# Reading a Nanobody Interface, Change by Change

Target, FCP1 homology domain-containing protein from Bacillota: MHFYELMKKLTEDKKTIIYVDMDGVIASYDFGKPLDFKNKRPLTTNIKILSKLCNLKNVELHILSVCRFNNEVNEKNEWLNKYAPFFEKDKRTIIPKESYPHYSSKELKLNYLKSLKNDEQIIFIDDDNEVLRTVRNGLKDIILYQDSELID

Starting binder, a nanobody numbered sequentially: QVQLQESGGGLVQPGGSLRLSCAASGRISSTNVKSWFRQAPGKEREFVAVASRGGSRTFYADSVQGRFTVSRDDAKNTVYLQMNSLKPEDTAVYYCAISLSSGPFGIIDYWGQGTQVTVSS

Backbone model:
Amino acid sequence: MHFYELMKKLTEDKKTIIYVDMDGVIASYDFGKPLDFKNKRPLTTNIKILSKLCNLKNVELHILSVCRFNNEVNEKNEWLNKYAPFFEKDKRTIIPKESYPHYSSKELKLNYLKSLKNDEQIIFIDDDNEVLRTVRNGLKDIILYQDSELID
Amino acid sequence: QVQLQESGGGLVQPGGSLRLSCAASGRISSTNVKSWFRQAPGKEREFVAVASRGGSRTFYADSVQGRFTVSRDDAKNTVYLQMNSLKPEDTAVYYCAISLSSGPFGIIDYWGQGTQVTVSS
Repeated sequence: MHFYELMKKLTEDKKTIIYVDMDGVIASYDFGKPLDFKNKRPLTTNIKILSKLCNLKNVELHILSVCRFNNEVNEKNEWLNKYAPFFEKDKRTIIPKESYPHYSSKELKLNYLKSLKNDEQIIFIDDDNEVLRTVRNGLKDIILYQDSELID
Repeated sequence: QVQLQESGGGLVQPGGSLRLSCAASGRISSTNVKSWFRQAPGKEREFVAVASRGGSRTFYADSVQGRFTVSRDDAKNTVYLQMNSLKPEDTAVYYCAISLSSGPFGIIDYWGQGTQVTVSS
């Protein structure tokens, strides 16, 4: 079943918020040495698939991403304006680690998702198996997908 | 420009309670995210609690869950931290913080000056 059709089925009767990571899901991942984010290549196939979800009446698309420094928040927002503007500005959560120094990226993502006291269905898409494992272990009712599941 | 002033800190015995207040001056909207952080001597500043827009969503660090309650009074531009069952490990300078972003855990745009909480027998 294509990912779009799966999302259409899962959301036809449930208000759903879909949180999408940036690095490795919609922007290229660079092992060991991150590039200046404004120069990261868009993963155009994944972006195209995600953009179709905007057509689903019960779906709200959000970004959930972590960066190191406060100034990278603006860089990620400008990148989204250029390559994935369907993620509306007030639906972008980009967490700068320098404001939360005791937490790893996976902990920040888990803590954000735990803060959503949901009467809504929550879906989270990430490329990092350790993030997905951390979220699965910390939250029972969240639906998780790896980025590889976007492509049929 | 927003200025933040914490109050209500002090010395308290283990098991005791304190209520911290953070008064904000300047323009603050109910859409701002309000949070509390703390810093113990020799340690990095750590997250304690957050009250999202209108106070409808709250989140607490595991170390304070069930003992601390964050609340806000947007009409008075004030955020509160009720601290119960205090432990020596809660000894720290407590900071009020405001984010202009739409959700919790965004950039902290304004920091308070801090108020000392000391828990000892």

Every structure and every statement about binding here is computed by a model; none of it has been measured in an experiment.

## The CDR3 tip

Problem 1: The reference is the starting design. In its third variable loop, CDR3, binder Ile107 packs against target residues Asn70, Val73 and Pro96. The mutation is p.Ile107Asn. Would you be so kind as to say whether this variant is predicted to bind the target more tightly or more loosely than the reference?

Solution: More loosely, unfortunately, by the model's prediction. The reference stays as it is. The variant's pose is too uncertain to read new contacts from. A likely reason is polarity: asparagine puts a polar amide where an oily side chain had met Val73 and Pro96.

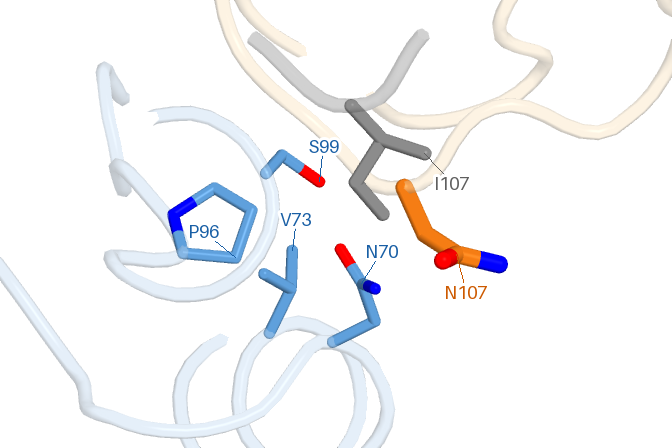
Close-up of p.Ile107Asn near target Asn70, Val73, Pro96 and Ser99, with the old side chain gray, the new one orange and the target blue. Dashes in these pictures mark polar contacts in a single prediction; the text counts only contacts that most of the models share.

Problem 2: Binder Pro104, also in CDR3, packs on target Tyr112. Could p.Pro104Gln give the binder a tighter predicted hold on the target?

Solution: No, a looser hold is predicted, and the starting design remains the reference. The model does not settle on a placement for Gln104. Perhaps the flexible, polar glutamine is a poorer partner for the aromatic ring of Tyr112 than the compact, nonpolar proline.

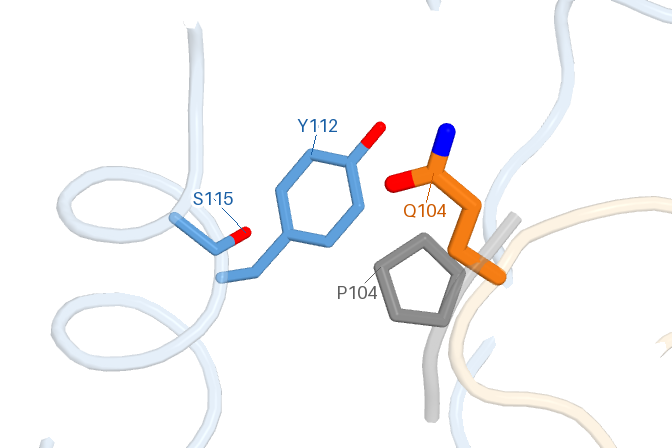
Close-up of p.Pro104Gln beside target Tyr112 and Ser115.

Problem 3: Binder Phe105 packs on target Ile95, Tyr100, Asn111 and Tyr112, and its backbone hydrogen-bonds to Tyr100. Were the binder to carry p.Phe105Trp, how would it be expected to fare against the reference?

Solution: Likely worse than the reference, which is kept. No reliable new contacts can be described. Tryptophan is still aromatic, so its larger size is the likelier difficulty among so many neighbors.

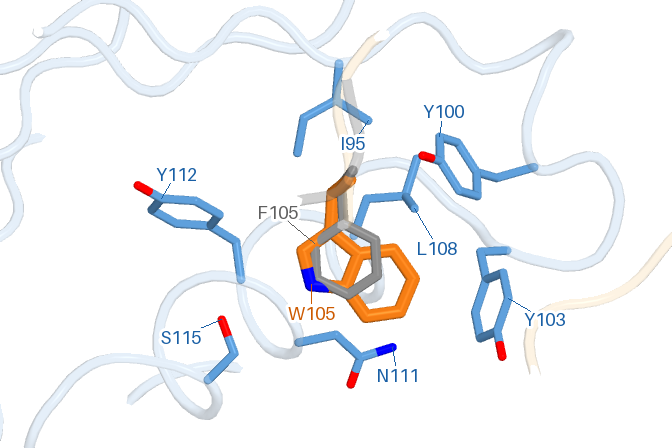
Close-up of p.Phe105Trp among target residues including Ile95, Tyr100, Asn111 and Tyr112.

## CDR2 and CDR3 together

Problem 4: This design carries three mutations, p.Phe59Ala, p.Ile107Val and p.Ile108Val. Binder Phe59, in the second loop, CDR2, packs on target Asn111 and Lys114. Ile107 packs on Asn70, Val73 and Pro96, while Ile108 only grazes Ser99 and Tyr100. What is the predicted net effect on binding?

Solution: A net loss in predicted binding, so none of the three is carried forward. The new pose is unclear. All three side chains shrink, and lost contact area is a reasonable suspect, but the design cannot say which mutation matters most.

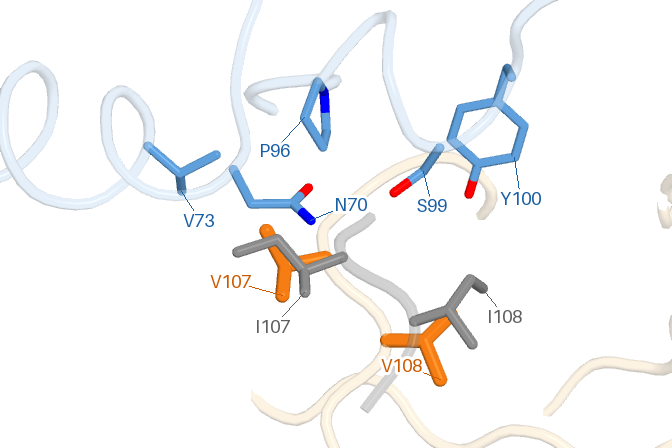
Close-up of p.Ile107Val and p.Ile108Val near target Asn70, Val73, Pro96, Ser99 and Tyr100.

Problem 5: Now p.Phe59Ile, p.Phe105Thr and p.Ile108Leu are combined. The old residues are the same Phe59 and Ile108 as before, plus Phe105 with its four packing partners and its backbone hydrogen bond to target Tyr100. Would you kindly say whether the model expects tighter or looser binding than the reference?

Solution: Looser binding is expected, and the reference does not change. The variant's contacts cannot be assigned with confidence. Two aromatic rings are gone, which may well weaken the packing, though the three effects cannot be separated.

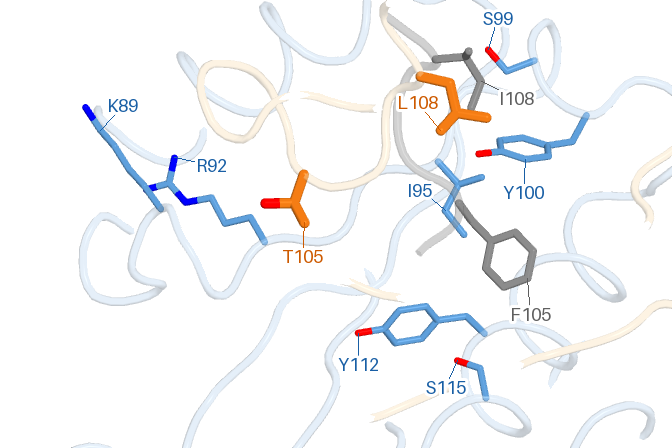
Close-up of p.Phe105Thr and p.Ile108Leu, laid onto the earlier design's pose, near target residues including Ile95, Ser99, Tyr100 and Tyr112.

## Across all three loops

Problem 6: The mutations are p.Thr31Ser in CDR1, p.Ser52Thr in CDR2 and p.Gly106Ala in CDR3. Binder Thr31 and Ser52 have no steady contact with the target; the backbone of Gly106 hydrogen-bonds to target Tyr100. Could this set give a tighter predicted hold?

Solution: No, the predicted hold is looser, and the set is dropped. Again the model offers no dependable pose. Alanine adds a side chain where glycine has none, which may disturb a close approach, but the other two changes cannot be ruled out.

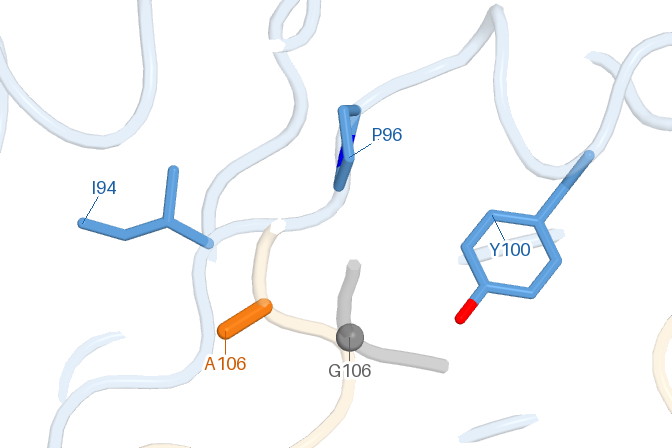
Close-up of p.Gly106Ala near target Ile94, Pro96 and Tyr100.

## Back to CDR2 and CDR3

Problem 7: Here p.Phe59Leu, p.Phe105Gln and p.Ile107Ala come together. In the reference, Phe59 packs on target Asn111 and Lys114, Phe105 on Ile95, Tyr100, Asn111 and Tyr112, and Ile107 on Asn70, Val73 and Pro96. Were the binder to carry all three, how would it be expected to fare?

Solution: Likely worse than the reference, which stays in place. Where the new side chains settle is uncertain. The set trades large nonpolar groups for smaller or polar ones, a plausible cause of weaker packing, with the blame shared among three positions.

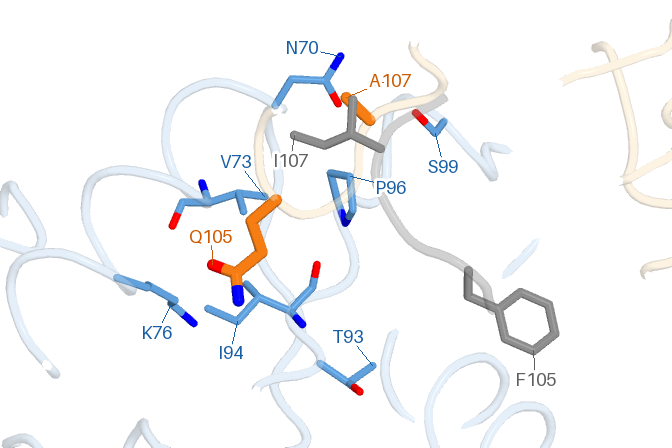
Close-up of p.Phe105Gln and p.Ile107Ala, laid onto the earlier design's pose, near target residues including Asn70, Val73 and Pro96.

Problem 8: The design has p.Phe59Leu, p.Phe105Leu and p.Gly106Glu. The two phenylalanines make the contacts just described, and Gly106 offers its backbone to target Tyr100. What is the predicted net effect on binding?

Solution: A net loss is predicted, and nothing is carried forward. The contacts of the new side chains remain unresolved. Both aromatic rings disappear while a charged side chain arrives at a glycine; any of these could hurt, and this design does not isolate one.

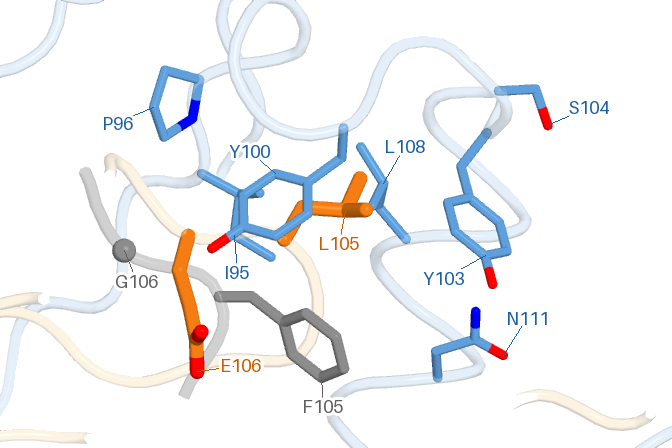
Close-up of p.Phe105Leu and p.Gly106Glu, laid onto the earlier design's pose, near target residues including Ile95, Pro96, Tyr100 and Asn111.

Problem 9: Return to Ile107 alone, packed on target Asn70, Val73 and Pro96, and make it much larger with p.Ile107Trp. Would you be so good as to say whether predicted binding becomes tighter or looser?

Solution: Looser, regrettably, in the model's estimate, so Ile107 stays. The pose is not trustworthy in detail. Tryptophan is nonpolar enough for these neighbors, which makes its bulk the likelier problem.

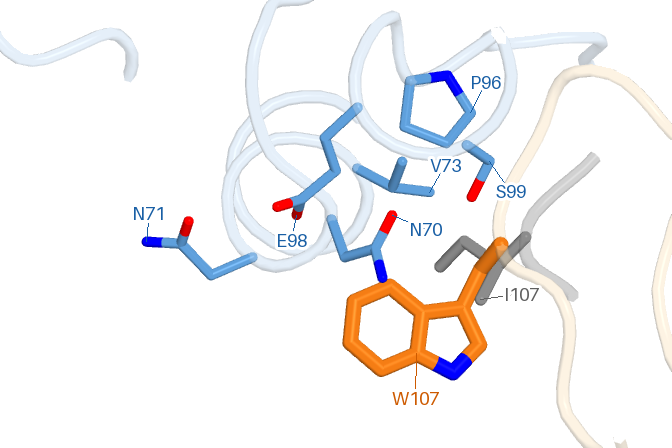
Close-up of p.Ile107Trp, laid onto the earlier design's pose, near target residues including Asn70, Val73, Pro96 and Ser99.

## The CDR2 edge

Problem 10: Binder Arg57, in CDR2, packs on target Leu116. Could p.Arg57Glu give the binder a tighter predicted hold?

Solution: No, a looser hold is predicted, and Arg57 is retained. The mutation reverses the charge, but with no clear pose for Glu57, the contacts do not explain the loss.

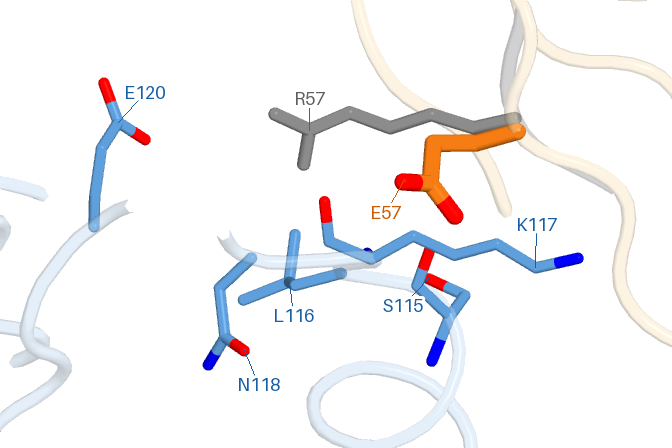
Close-up of p.Arg57Glu, laid onto the earlier design's pose, near target residues including Ser115, Leu116 and Lys117.

Problem 11: At the same position, still packed on target Leu116, consider p.Arg57Tyr. Were the binder to carry it, how would it be expected to fare?

Solution: Likely better than the reference, so this variant becomes the new reference. The Tyr57 side chain hydrogen-bonds to the backbone of target Asn111 and packs on Lys114 and Ser115. Tyrosine's mix of aromatic surface and a polar group probably helps. Contacts shift elsewhere too: Phe105 gains packing on Leu108 but loses its backbone hydrogen bond to Tyr100.

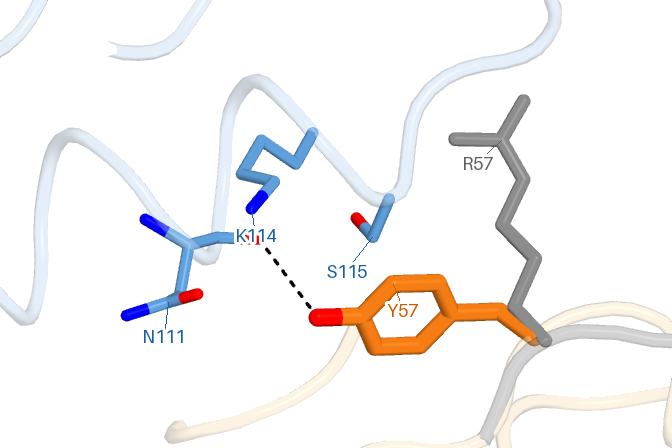
Close-up of p.Arg57Tyr, with the old binder laid onto the new pose, near target Asn111, Lys114 and Ser115.

## CDR1 and CDR3

Problem 12: Keeping Tyr57, the design adds p.Val33Thr, p.Gly103Lys and p.Ile107Val. Binder Val33, in CDR1, has no steady target contact, Gly103 brushes target Tyr112, and Ile107 now packs on Asn70 and Pro96. What is the predicted net effect?

Solution: A net gain in predicted binding, and all three mutations join the reference. The Lys103 side chain hydrogen-bonds to the backbone of target Asp90 and to Thr93, and Val107 packs on Asn70, Val73 and Pro96. Thr33 still touches nothing steadily. Lysine's long polar side chain offers bonds that glycine's lack of one cannot, a likely contribution; yet the whole pose shifts, so the credit stays shared.

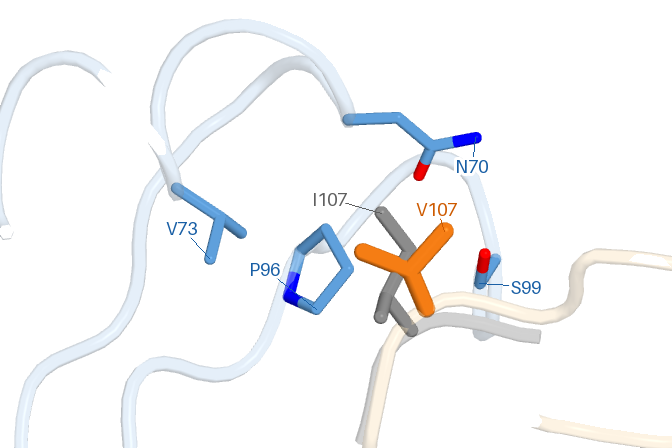
Close-up of p.Ile107Val near target Asn70, Val73, Pro96 and Ser99.

## The CDR3 glycine

Problem 13: In the new reference, the backbone of binder Gly106 hydrogen-bonds to target Tyr100. Would you kindly say whether p.Gly106Tyr is predicted to tighten or loosen binding?

Solution: It loosens binding greatly in the prediction, and Gly106 is kept. This happens although the backbone bond survives and the Tyr106 side chain gains a hydrogen bond to the backbone of target Arg92 and packing on Thr93. Elsewhere, Phe59 loses its packing on Lys114 and Ser115, and Asp62 loses a salt bridge with Lys114. The added bulk may be what costs so much.

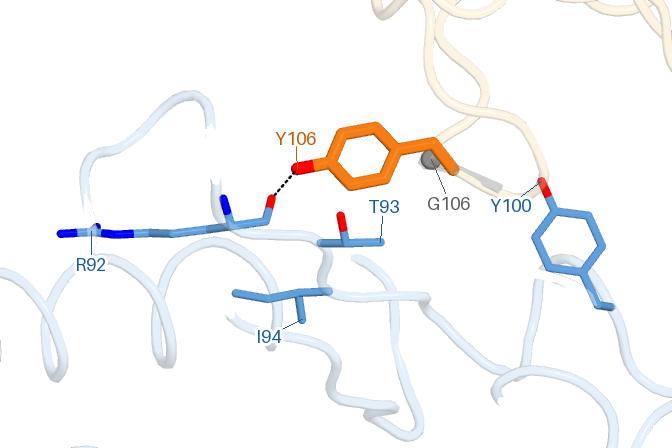
Close-up of p.Gly106Tyr near target Arg92, Thr93, Ile94 and Tyr100.

## The CDR2 edge again

Problem 14: Since the pose shifted, binder Tyr57 packs on target Lys117. Could p.Tyr57Arg, which restores the starting residue, give a tighter predicted hold?

Solution: Yes, a tighter hold is predicted, and Arg57 enters the reference alongside Thr33, Lys103 and Val107. Arg57 makes no steady target contact, and Glu44 also loses its packing on His102. The contacts therefore do not explain the gain.

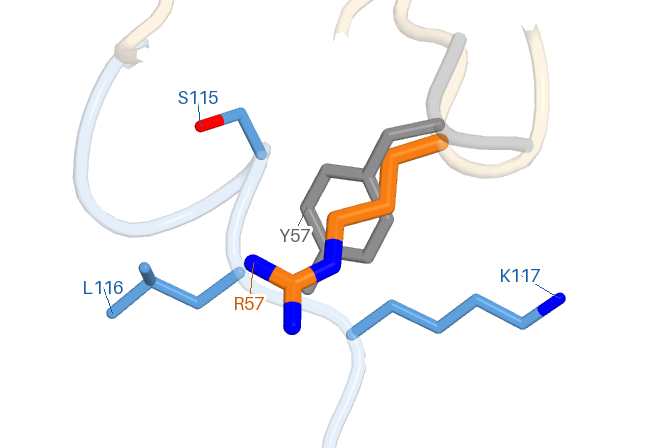
Close-up of p.Tyr57Arg near target Ser115, Leu116 and Lys117.

## The aromatic pair and the CDR3 tip

Problem 15: The mutations are p.Phe59Tyr, p.Phe105Ile and p.Val107Ile. Binder Phe59 packs on target Asn111, Lys114 and Ser115; Phe105 on Ile95, Tyr100, Asn111 and Tyr112; Val107 on Asn70 and Pro96. Were the binder to carry all three, how would it be expected to fare?

Solution: Likely far worse than the reference, which is unchanged. No firm contacts emerge for the variant. Losing the aromatic ring at 105 is a plausible factor, but the three mutations remain entangled.

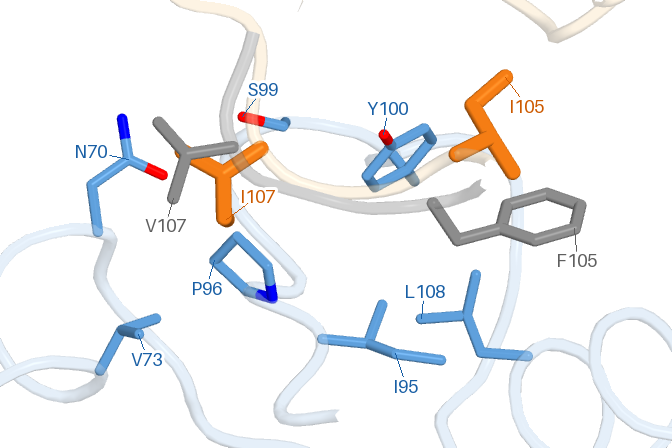
Close-up of p.Phe105Ile and p.Val107Ile, laid onto the earlier design's pose, near target residues including Asn70, Ile95, Pro96 and Tyr100.

Problem 16: Binder Gly106 still hydrogen-bonds through its backbone to target Tyr100. What is the predicted net effect of p.Gly106Lys?

Solution: A large net loss in predicted binding, so the glycine stays. Lys106 keeps the backbone bond, and its side chain hydrogen-bonds to the backbone of target Arg92 and packs on Thr93. The listed contacts alone would not foretell the loss; the bulk of a long side chain is a possible cause.

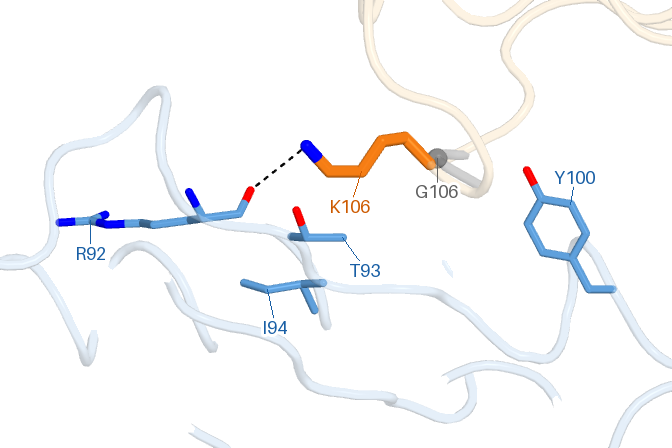
Close-up of p.Gly106Lys near target Arg92, Thr93, Ile94 and Tyr100.

## The CDR3 rim

Problem 17: The design combines p.Lys103Tyr, p.Pro104Met and p.Val107Ser. The Lys103 side chain hydrogen-bonds to the backbone of target Asp90 and packs on Thr93, Pro104 packs on Tyr112, and Val107 packs on Asn70 and Pro96. Would you be so kind as to say whether predicted binding is tighter or looser?

Solution: Neither; it is predicted to bind about as well, and the reference stands. Tyr103 packs on target Thr93 and Ile94 and hydrogen-bonds to the backbone of Ile94. Met104 packs on Tyr112 and Ser115, while Ser107 makes only slight contact. New contacts at 103 and 104 may offset the weaker one at 107.

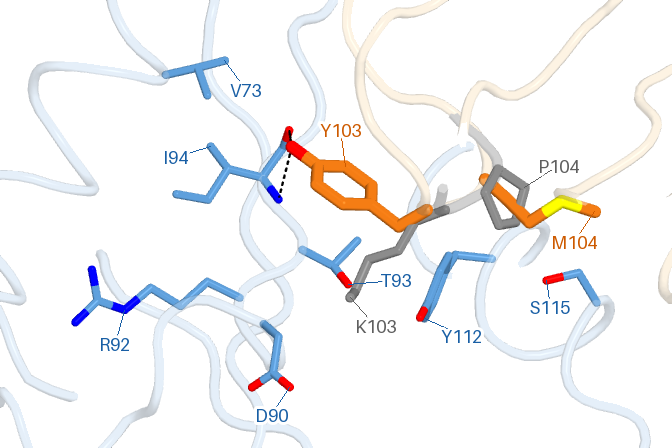
Close-up of p.Lys103Tyr and p.Pro104Met near target residues including Asp90, Thr93, Ile94, Tyr112 and Ser115.

## The whole interface

The best design overall is the reference from Problem 14. It differs from the start by p.Val33Thr, p.Gly103Lys and p.Ile107Val, and is predicted to bind far better: QVQLQESGGGLVQPGGSLRLSCAASGRISSTNTKSWFRQAPGKEREFVAVASRGGSRTFYADSVQGRFTVSRDDAKNTVYLQMNSLKPEDTAVYYCAISLSSKPFGVIDYWGQGTQVTVSS

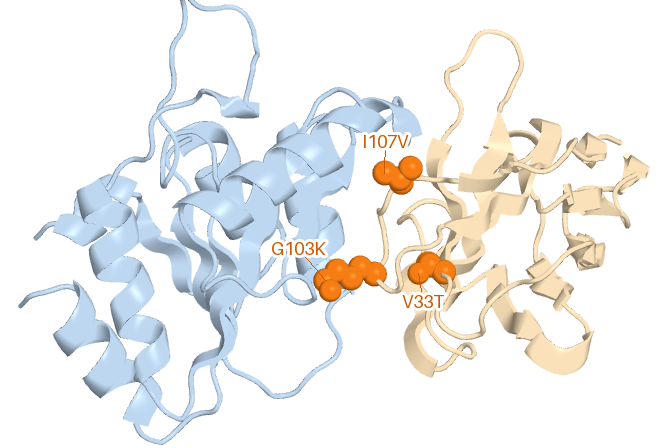
The whole final complex, with the target pale blue, the binder pale orange and the side chains that differ from the start shown as orange spheres.

What does this target want from a binder? The predictions favor an aromatic phenylalanine at 105, set among target Ile95, Tyr100, Asn111 and Tyr112: tryptophan alone does worse, and every other replacement fails in company. Phe59, against Asn111, Lys114 and Ser115, also looks worth keeping, though it is never tested alone.

Position 106 favors glycine. Tyrosine and lysine each bring a large predicted loss on their own, even with added contacts, so side chains there are best avoided.

Position 107 favors a mid-sized nonpolar residue near Asn70 and Pro96. Asparagine and tryptophan each do worse alone; valine belongs to the best design, but serine is tolerated in one combination, so the rule is not strict. At 104, proline suits Tyr112 better than glutamine, while methionine is tolerated in that same combination.

At 103, a side chain able to hydrogen-bond near Asp90, Thr93 and Ile94 seems useful, though neither lysine nor tyrosine is tested alone. Position 57 depends on its surroundings: glutamate is disfavored, and the preference between arginine and tyrosine reverses once the rest of the interface changes.

Around these loops, the unchanged framework residues Phe37, Glu44, Glu46 and Phe47 line target Tyr100 to Tyr103, and Asp62 forms a salt bridge with Lys114. Their contacts suggest keeping them, but no design here tests them.